# Side-chain substitutions in a minibinder against a MepB family protein

This site on a MepB family protein from an unclassified Halobacteriovorax poses a problem of mixed chemistry. Aromatic side chains lie among strands and loops rich in lysine, arginine and glutamate, so a binder must cover nonpolar surface while accommodating charges of both signs.

Target sequence: MRRVFIGEIDIKKISEKLDSYIIHEEAQEYNGCSYIYEGKYYIQRSSKVTPKKVGQFVTLWKRDESGKTIPYHLNDPLDYVLIICDTESEQGYFLFPKDALVKKGILSSEYKEGKRGFRLYPKWDQATSKQAISSQKWQLDYFFNGTFQGIR

Starting 94-residue minibinder: DAAEKEAKALLKELEKLLKEAQKLQKEIKSASEGEKKKIKAKLDKVVKKFADVLPEFHEALVDTKDEDAMEKLDKLQRMGTKMFNQAAIQIDNN

Backbone model:
Amino acid sequence: MRRVFIGEIDIKKISEKLDSYIIHEEAQEYNGCSYIYEGKYYIQRSSKVTPKKVGQFVTLWKRDESGKTIPYHLNDPLDYVLIICDTESEQGYFLFPKDALVKKGILSSEYKEGKRGFRLYPKWDQATSKQAISSQKWQLDYFFNGTFQGIR
Amino acid sequence: DAAEKEAKALLKELEKLLKEAQKLQKEIKSASEGEKKKIKAKLDKVVKKFADVLPEFHEALVDTKDEDAMEKLDKLQRMGTKMFNQAAIQIDNN
Repeated sequence: MRRVFIGEIDIKKISEKLDSYIIHEEAQEYNGCSYIYEGKYYIQRSSKVTPKKVGQFVTLWKRDESGKTIPYHLNDPLDYVLIICDTESEQGYFLFPKDALVKKGILSSEYKEGKRGFRLYPKWDQATSKQAISSQKWQLDYFFNGTFQGIR
Repeated sequence: DAAEKEAKALLKELEKLLKEAQKLQKEIKSASEGEKKKIKAKLDKVVKKFADVLPEFHEALVDTKDEDAMEKLDKLQRMGTKMFNQAAIQIDNN
């Protein structure tokens, strides 16, 4: 499998506990990587605040054999998607199990194409539209305060 | 339709910023010490603005079926990633 050595992630501090660490070059703007920790496959991103809308945005895509971006699929070997949503003043993350993302149509299934990214609403964001409030409600079931300290 | 119009405008802005960053990176290589500080400050602003606009462009295209737009995004991202890596060496050494 291709190894990626580039990227300024604090790799040394977390790589001691991780297997198969891979930097996702196509998601460098979102600090994209994947790894195996305690037998579970993680896809990690950092979402970004966007000035014109409440919440944060993150891409969640991979490349197919021809190099085109496509959504992740329920059959992909992943267990969790970890989204770091820290800001200058707040610290938190979402830890989504695969089946939650399939249920919400973010991962592709046999019946529906997934999404290449989505908007997130950490606990500190005040969602006001019905769609944003609905999204925040289910997302907060997977939200944790503080910094992701690896896995328990 | 509205997402398509927004995406086209964001693409043009990103392309302009990338060209400006590339020009500044070229200028800084041959600049005197007195000029380097000024050029670096301009480059920092361009890189930060590119980084602010890019997620908006990603979001505008998240559900697109327009393969041509996705190819342009992909090319832009590859060129932008190279620009960010080079600029980070010059900007982010704090």

All structures and changes in binding described here are computational predictions, unconfirmed by measurement. Each candidate is built from the running best and compared with it.

## p.Glu59Ala + p.Asp63Pro

With p.Glu59Ala + p.Asp63Pro, computed binding goes down sharply. In binder helix 2, Glu59 originally forms salt bridges with target Lys53 and Arg119 and rests against target Phe57, while binder Asp63 pairs with target Lys115. The candidate cannot be placed reliably on the target. Lost charge pairs and a helix-distorting proline are both plausible causes. The starting design remains the running best.

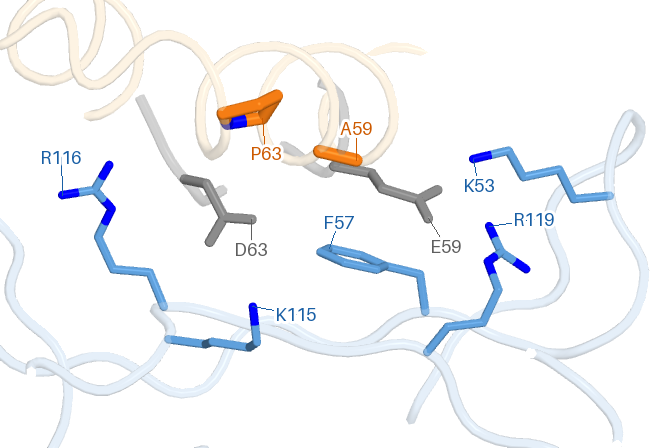
The p.Glu59Ala + p.Asp63Pro candidate is overlaid on the earlier pose, with old side chains gray, new ones orange, and target Lys53, Phe57, Lys115, Arg116 and Arg119 blue. In every panel, a dashed line is a polar contact in that particular model; the text follows the consensus of the predictions, so the two can differ.

## p.Met70Phe + p.Asp74Arg

The helix 3 pair p.Met70Phe + p.Asp74Arg is expected to hurt and is not kept. Phe70 retains methionine's contact with target Arg116 and adds target Thr69. Arg74 reaches target Trp61, but replaces a salt bridge to target Arg63 with a close approach of like charges. Either that repulsion or the rigid phenyl ring could contribute.

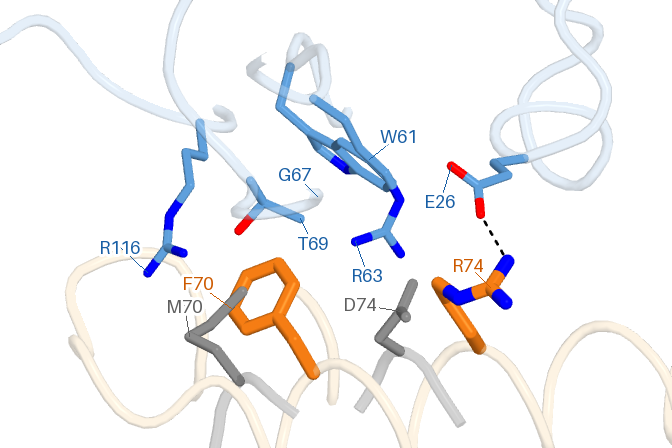
The p.Met70Phe + p.Asp74Arg pair appears with target Trp61, Arg63, Thr69 and Arg116.

## p.Asp74Glu

Computed binding goes down with p.Asp74Glu, so aspartate stays. The longer acid still pairs with target Arg63. Elsewhere, contacts form with target Pro51 and Lys52, while binder Leu54 leaves target Glu29. Accommodating the extra methylene may therefore disturb the surrounding fit.

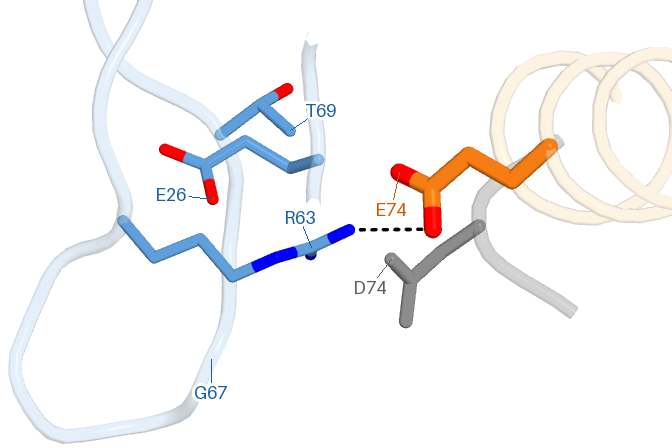
Target Glu26, Arg63, Gly67 and Thr69 are drawn around p.Asp74Glu.

## p.Val46Ile + p.His58Thr

Together, p.Val46Ile + p.His58Thr are expected to help, and this candidate becomes the running best. In helix 2, Thr58 keeps histidine's contacts with target Phe57 and Trp61, but loses target Thr59 and the hydrogen bond to target Tyr30. Neither residue at position 46 touches the target consistently. Binder Glu56 and Met70 gain contacts with target Lys52 and Trp61, respectively, which may compensate. Neither substitution can be credited alone.

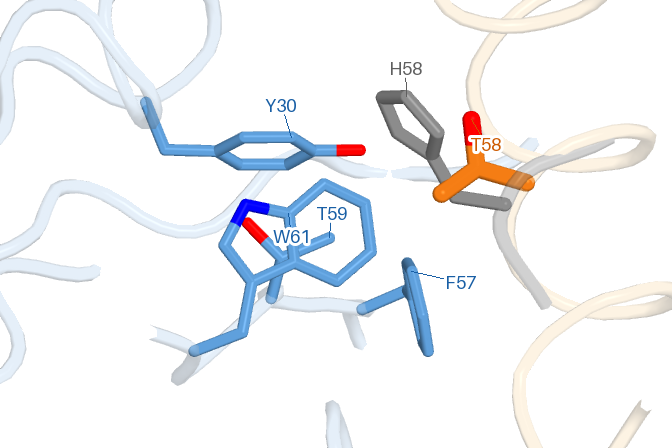
The p.His58Thr substitution is shown with target Tyr30, Phe57, Thr59 and Trp61.

## p.Asp92Glu

Computed binding is essentially unchanged by p.Asp92Glu, and the running best stands. Near the end of helix 3, neither acid makes a lasting target contact in this pose.

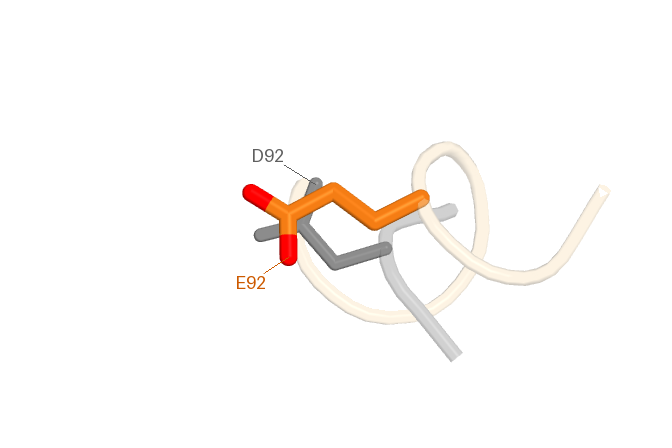
The p.Asp92Glu substitution is shown with no target residue close enough to draw.

## p.Thr58His + p.Thr64Val + p.Asp92Glu

With p.Thr58His + p.Thr64Val + p.Asp92Glu, computed binding goes up, and all three are carried forward. Restored His58 hydrogen-bonds to target Tyr30 and lies against target Phe57 and Thr59. Loop position 64 loses its backbone hydrogen bond to target Arg116, as do binder Leu61 and Val62. The binder shifts, adding contacts with target Thr50, Trp61 and Arg119, while its Glu92 remains unengaged. Releasing the loop may let helix 2 settle better, although the individual contributions are unresolved.

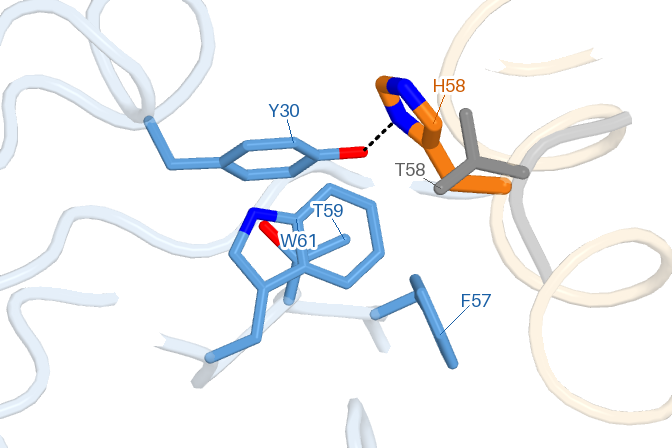
Target Tyr30, Phe57, Thr59 and Trp61 surround p.Thr58His.

## p.His58Val + p.Val62Glu + p.Glu71Tyr

The combination p.His58Val + p.Val62Glu + p.Glu71Tyr is expected to hurt greatly and is discarded. No dependable pose emerges, so any explanation rests on the old contacts. Valine cannot reproduce the hydrogen bond from His58 to target Tyr30. Glu62 puts a charge where valine covers target Phe57 and Trp61, and Tyr71 replaces an acid that hydrogen-bonds to target Thr69. Any of these could be costly.

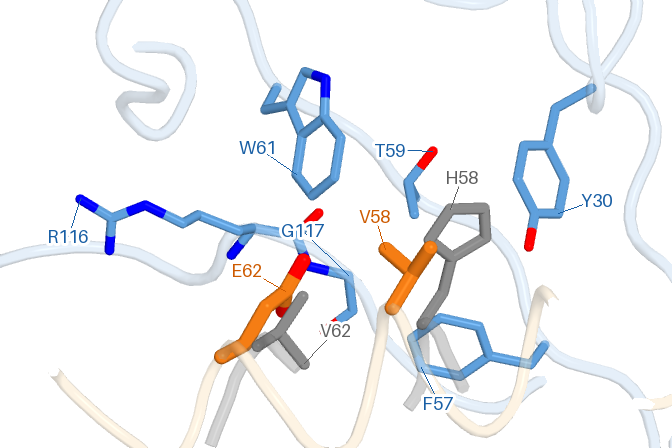
The p.His58Val + p.Val62Glu substitutions are overlaid on the earlier pose beside target Tyr30, Phe57, Trp61 and Arg116.

## p.Asp74Arg

On its own, p.Asp74Arg is expected to help, giving a new running best. Aspartate's salt bridge to target Arg63 gives way to bridges with target Glu26 and Glu29, a hydrogen bond to the Glu26 backbone and packing against target Trp61. Arg74 still lies near the positive Arg63, but binder Glu71 now pairs with that residue, perhaps easing the repulsion. Binder Asp44 also gains a bridge to target Arg3. The earlier decline with Arg74 may thus reflect the accompanying Phe70 or the different background.

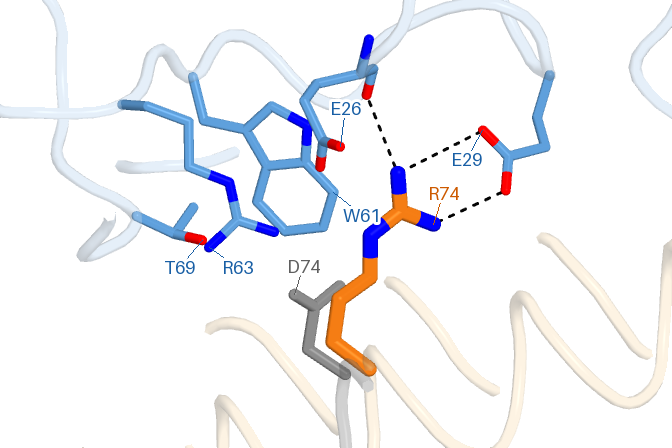
The p.Asp74Arg substitution appears among target Glu26, Glu29, Trp61, Arg63 and Thr69.

## p.Asp44Ala + p.Arg74Asp + p.Glu92Leu

Computed binding goes down for p.Asp44Ala + p.Arg74Asp + p.Glu92Leu, and none is retained. Asp74 recovers target Arg63 but gives up target Glu26, Glu29 and Trp61. In the running best, binder Asp44 and Glu92 both pair with target Arg3, and Glu92 touches target Phe5; their nonpolar replacements hold neither. The cost is plausibly shared between the two charged patches.

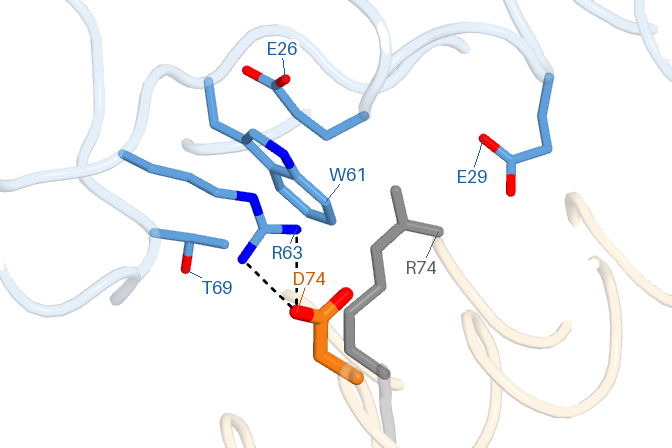
Target Glu26, Glu29, Trp61 and Arg63 are shown around p.Arg74Asp.

## p.Ile89Leu

The p.Ile89Leu substitution leaves computed binding about level and is not adopted. Both isomers lean on target Phe5 from helix 3, suggesting that this contact tolerates different branching.

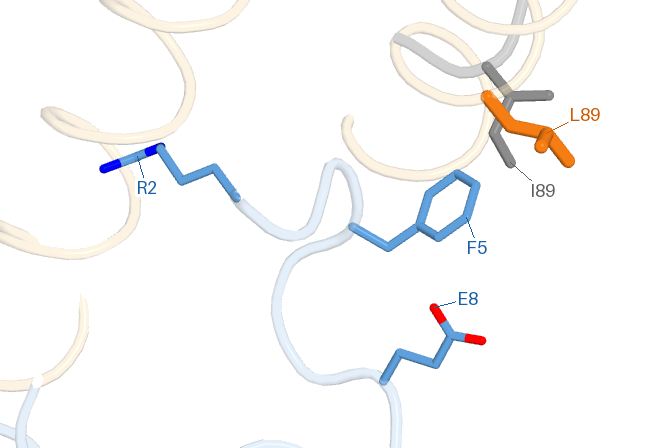
The p.Ile89Leu substitution is drawn beside target Arg2, Phe5 and Glu8.

## p.Val62Ile + p.Arg78Met

Little change is expected from p.Val62Ile + p.Arg78Met, so the running best stays. Ile62 preserves valine's contacts with target Phe57, Trp61 and Arg116 and adds target Gly117. Met78 only grazes target Glu26, arginine's former salt-bridge partner, and the bridges to target Arg3 disappear. Added packing may offset the lost charge pairs.

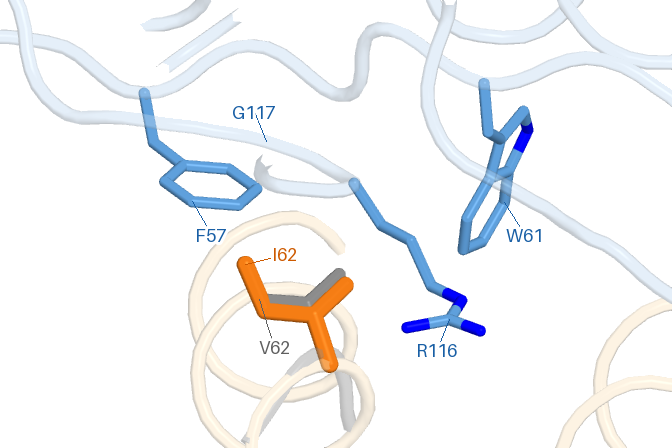
Target Phe57, Trp61, Arg116 and Gly117 frame p.Val62Ile.

## p.His58Thr + p.Arg78Ser + p.Thr81Trp

With p.His58Thr + p.Arg78Ser + p.Thr81Trp, computed binding goes down steeply, and the candidate is dropped. Thr58 touches target Phe57 and Trp61 but loses target Glu29, Tyr30 and Thr59. In helix 3, Ser78 forfeits the bridge to target Glu26, and bulky Trp81 loses threonine's contact with target Ile6. The binder also changes position. Because Thr58 appears in an earlier improvement, the helix 3 substitutions or the combination may matter more than threonine itself.

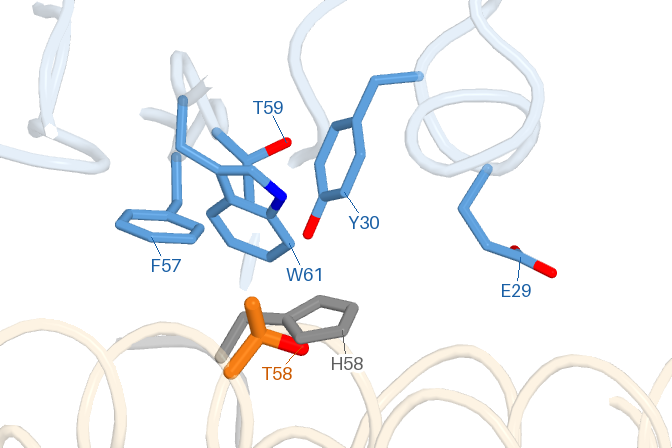
The p.His58Thr substitution appears with target Glu29, Tyr30, Phe57, Thr59 and Trp61.

## p.Val47Phe

Computed binding holds roughly steady with p.Val47Phe, which is not kept. Valine in helix 2 only brushes target Arg3 and Ile6, and the larger ring finds no stable partner on the target.

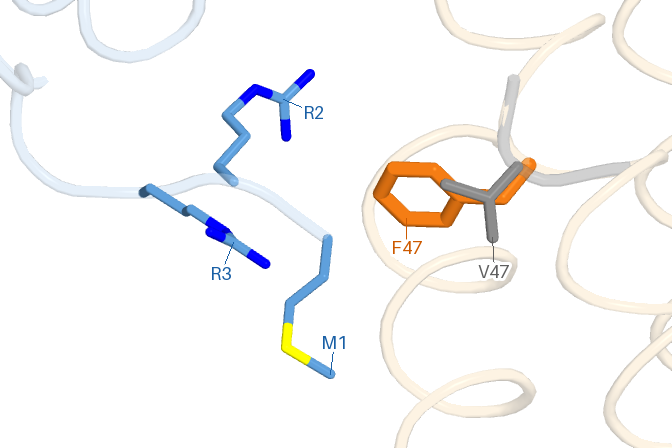
Target Met1, Arg2 and Arg3 are drawn near p.Val47Phe.

## p.Gln77Arg + p.Glu92Asp

The pair p.Gln77Arg + p.Glu92Asp is expected to hurt severely and is set aside. In helix 3, Arg77 turns a hydrogen bond with target Glu29 into a salt bridge, while the shorter Asp92 loses target Arg3 and Phe5. Binder His58, Leu61 and Glu71 also lose packing against target Glu29, Trp61 and Lys68, respectively. Another arginine beside binder Arg74 and Arg78 may crowd the site, but the contacts do not fully explain so large a drop.

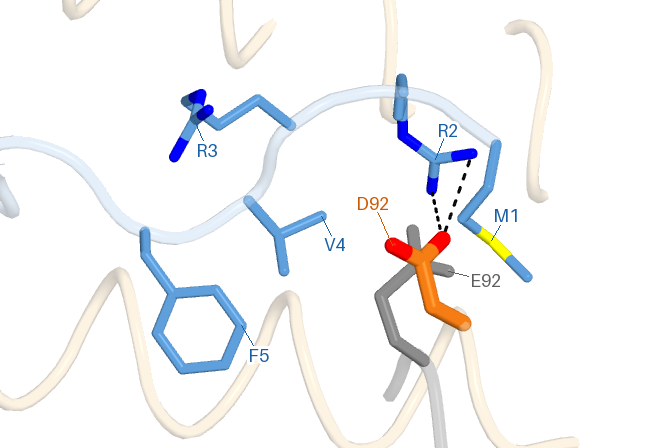
The p.Glu92Asp substitution is shown beside target Met1 through Phe5.

## p.Glu56Trp + p.His58Ile + p.Glu59Val

Computed binding goes far down with p.Glu56Trp + p.His58Ile + p.Glu59Val, leaving the running best in place. The candidate's position on the target is uncertain. Beforehand, binder Glu56 touches target Lys52, His58 hydrogen-bonds to target Tyr30, and Glu59 bridges target Lys53 and Arg119. Hydrophobic replacements probably suit these polar partners poorly.

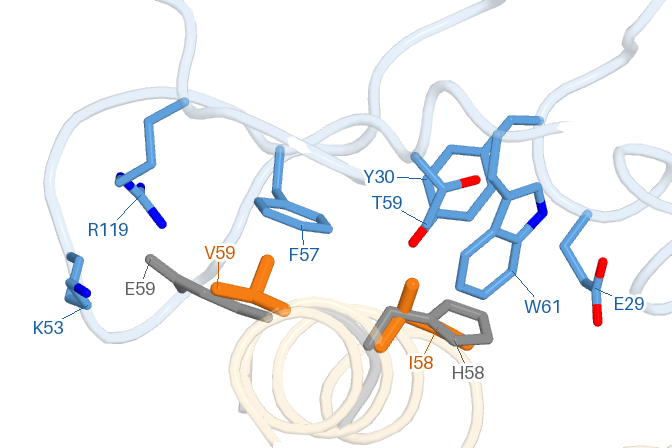
The p.His58Ile + p.Glu59Val substitutions are overlaid on the earlier pose with target Tyr30, Lys53, Phe57 and Arg119.

## p.His58Glu + p.Arg74Ile + p.Asn85Ser

The set p.His58Glu + p.Arg74Ile + p.Asn85Ser is expected to hurt greatly and is not carried forward. Glu58 keeps the hydrogen bond to target Tyr30, but Ile74 retains only target Trp61, losing both salt bridges. Ser85 in helix 3 gives up asparagine's packing against target Phe5 and Ile6 and its hydrogen bond to the Ile6 backbone. The binder moves, suggesting that the Tyr30 bond alone cannot hold it in place.

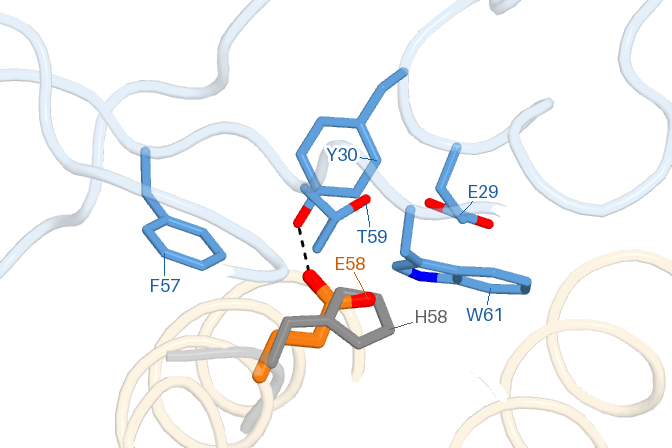
Target Glu29, Tyr30, Phe57, Thr59 and Trp61 surround p.His58Glu.

## p.Val46Ile + p.Thr64Val + p.Asp74Arg + p.Asp92Glu

The overall best is the candidate produced by the single p.Asp74Arg step, which differs from the start by these four substitutions. Its computed binding is far above the starting design's, and its interface is predicted with confidence.

Final sequence: DAAEKEAKALLKELEKLLKEAQKLQKEIKSASEGEKKKIKAKLDKIVKKFADVLPEFHEALVDVKDEDAMEKLRKLQRMGTKMFNQAAIQIENN

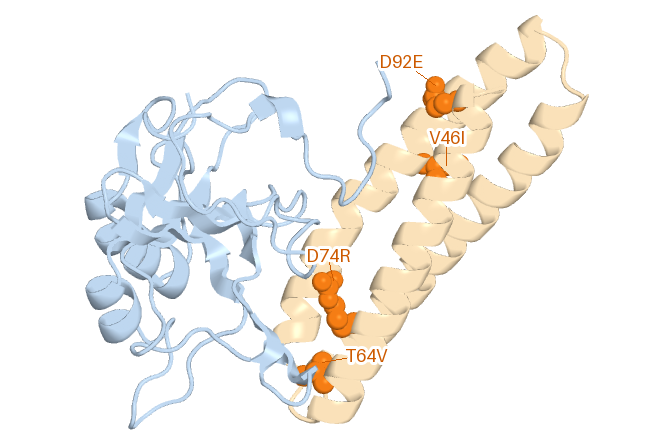
The whole complex shows the target in pale blue, the binder in pale orange and side chains that differ from the start as orange spheres.

On binder helix 2, the predictions favor an acid at 59 facing target Lys53 and Arg119, and a branched hydrophobic residue at 62 over target Phe57 and Trp61. Histidine at 58 combines packing with a hydrogen bond to target Tyr30, although threonine is accommodated in one background.

On helix 3, the best-isolated preference is arginine at 74, reaching target Glu26 and Glu29 while binder Glu71 pairs with target Arg63. The target's N-terminal segment is met by binder Thr81 and Asn85, an aliphatic residue at 89, and acids at 44 and 92, with glutamate providing the reach at 92.

The predictions disfavor glutamate at 74. They also disfavor combinations that strip the polar groups from 58 and 59, place charge at 62 or proline at 63, or introduce arginine at 77 or tryptophan at 81, though none of these effects is isolated.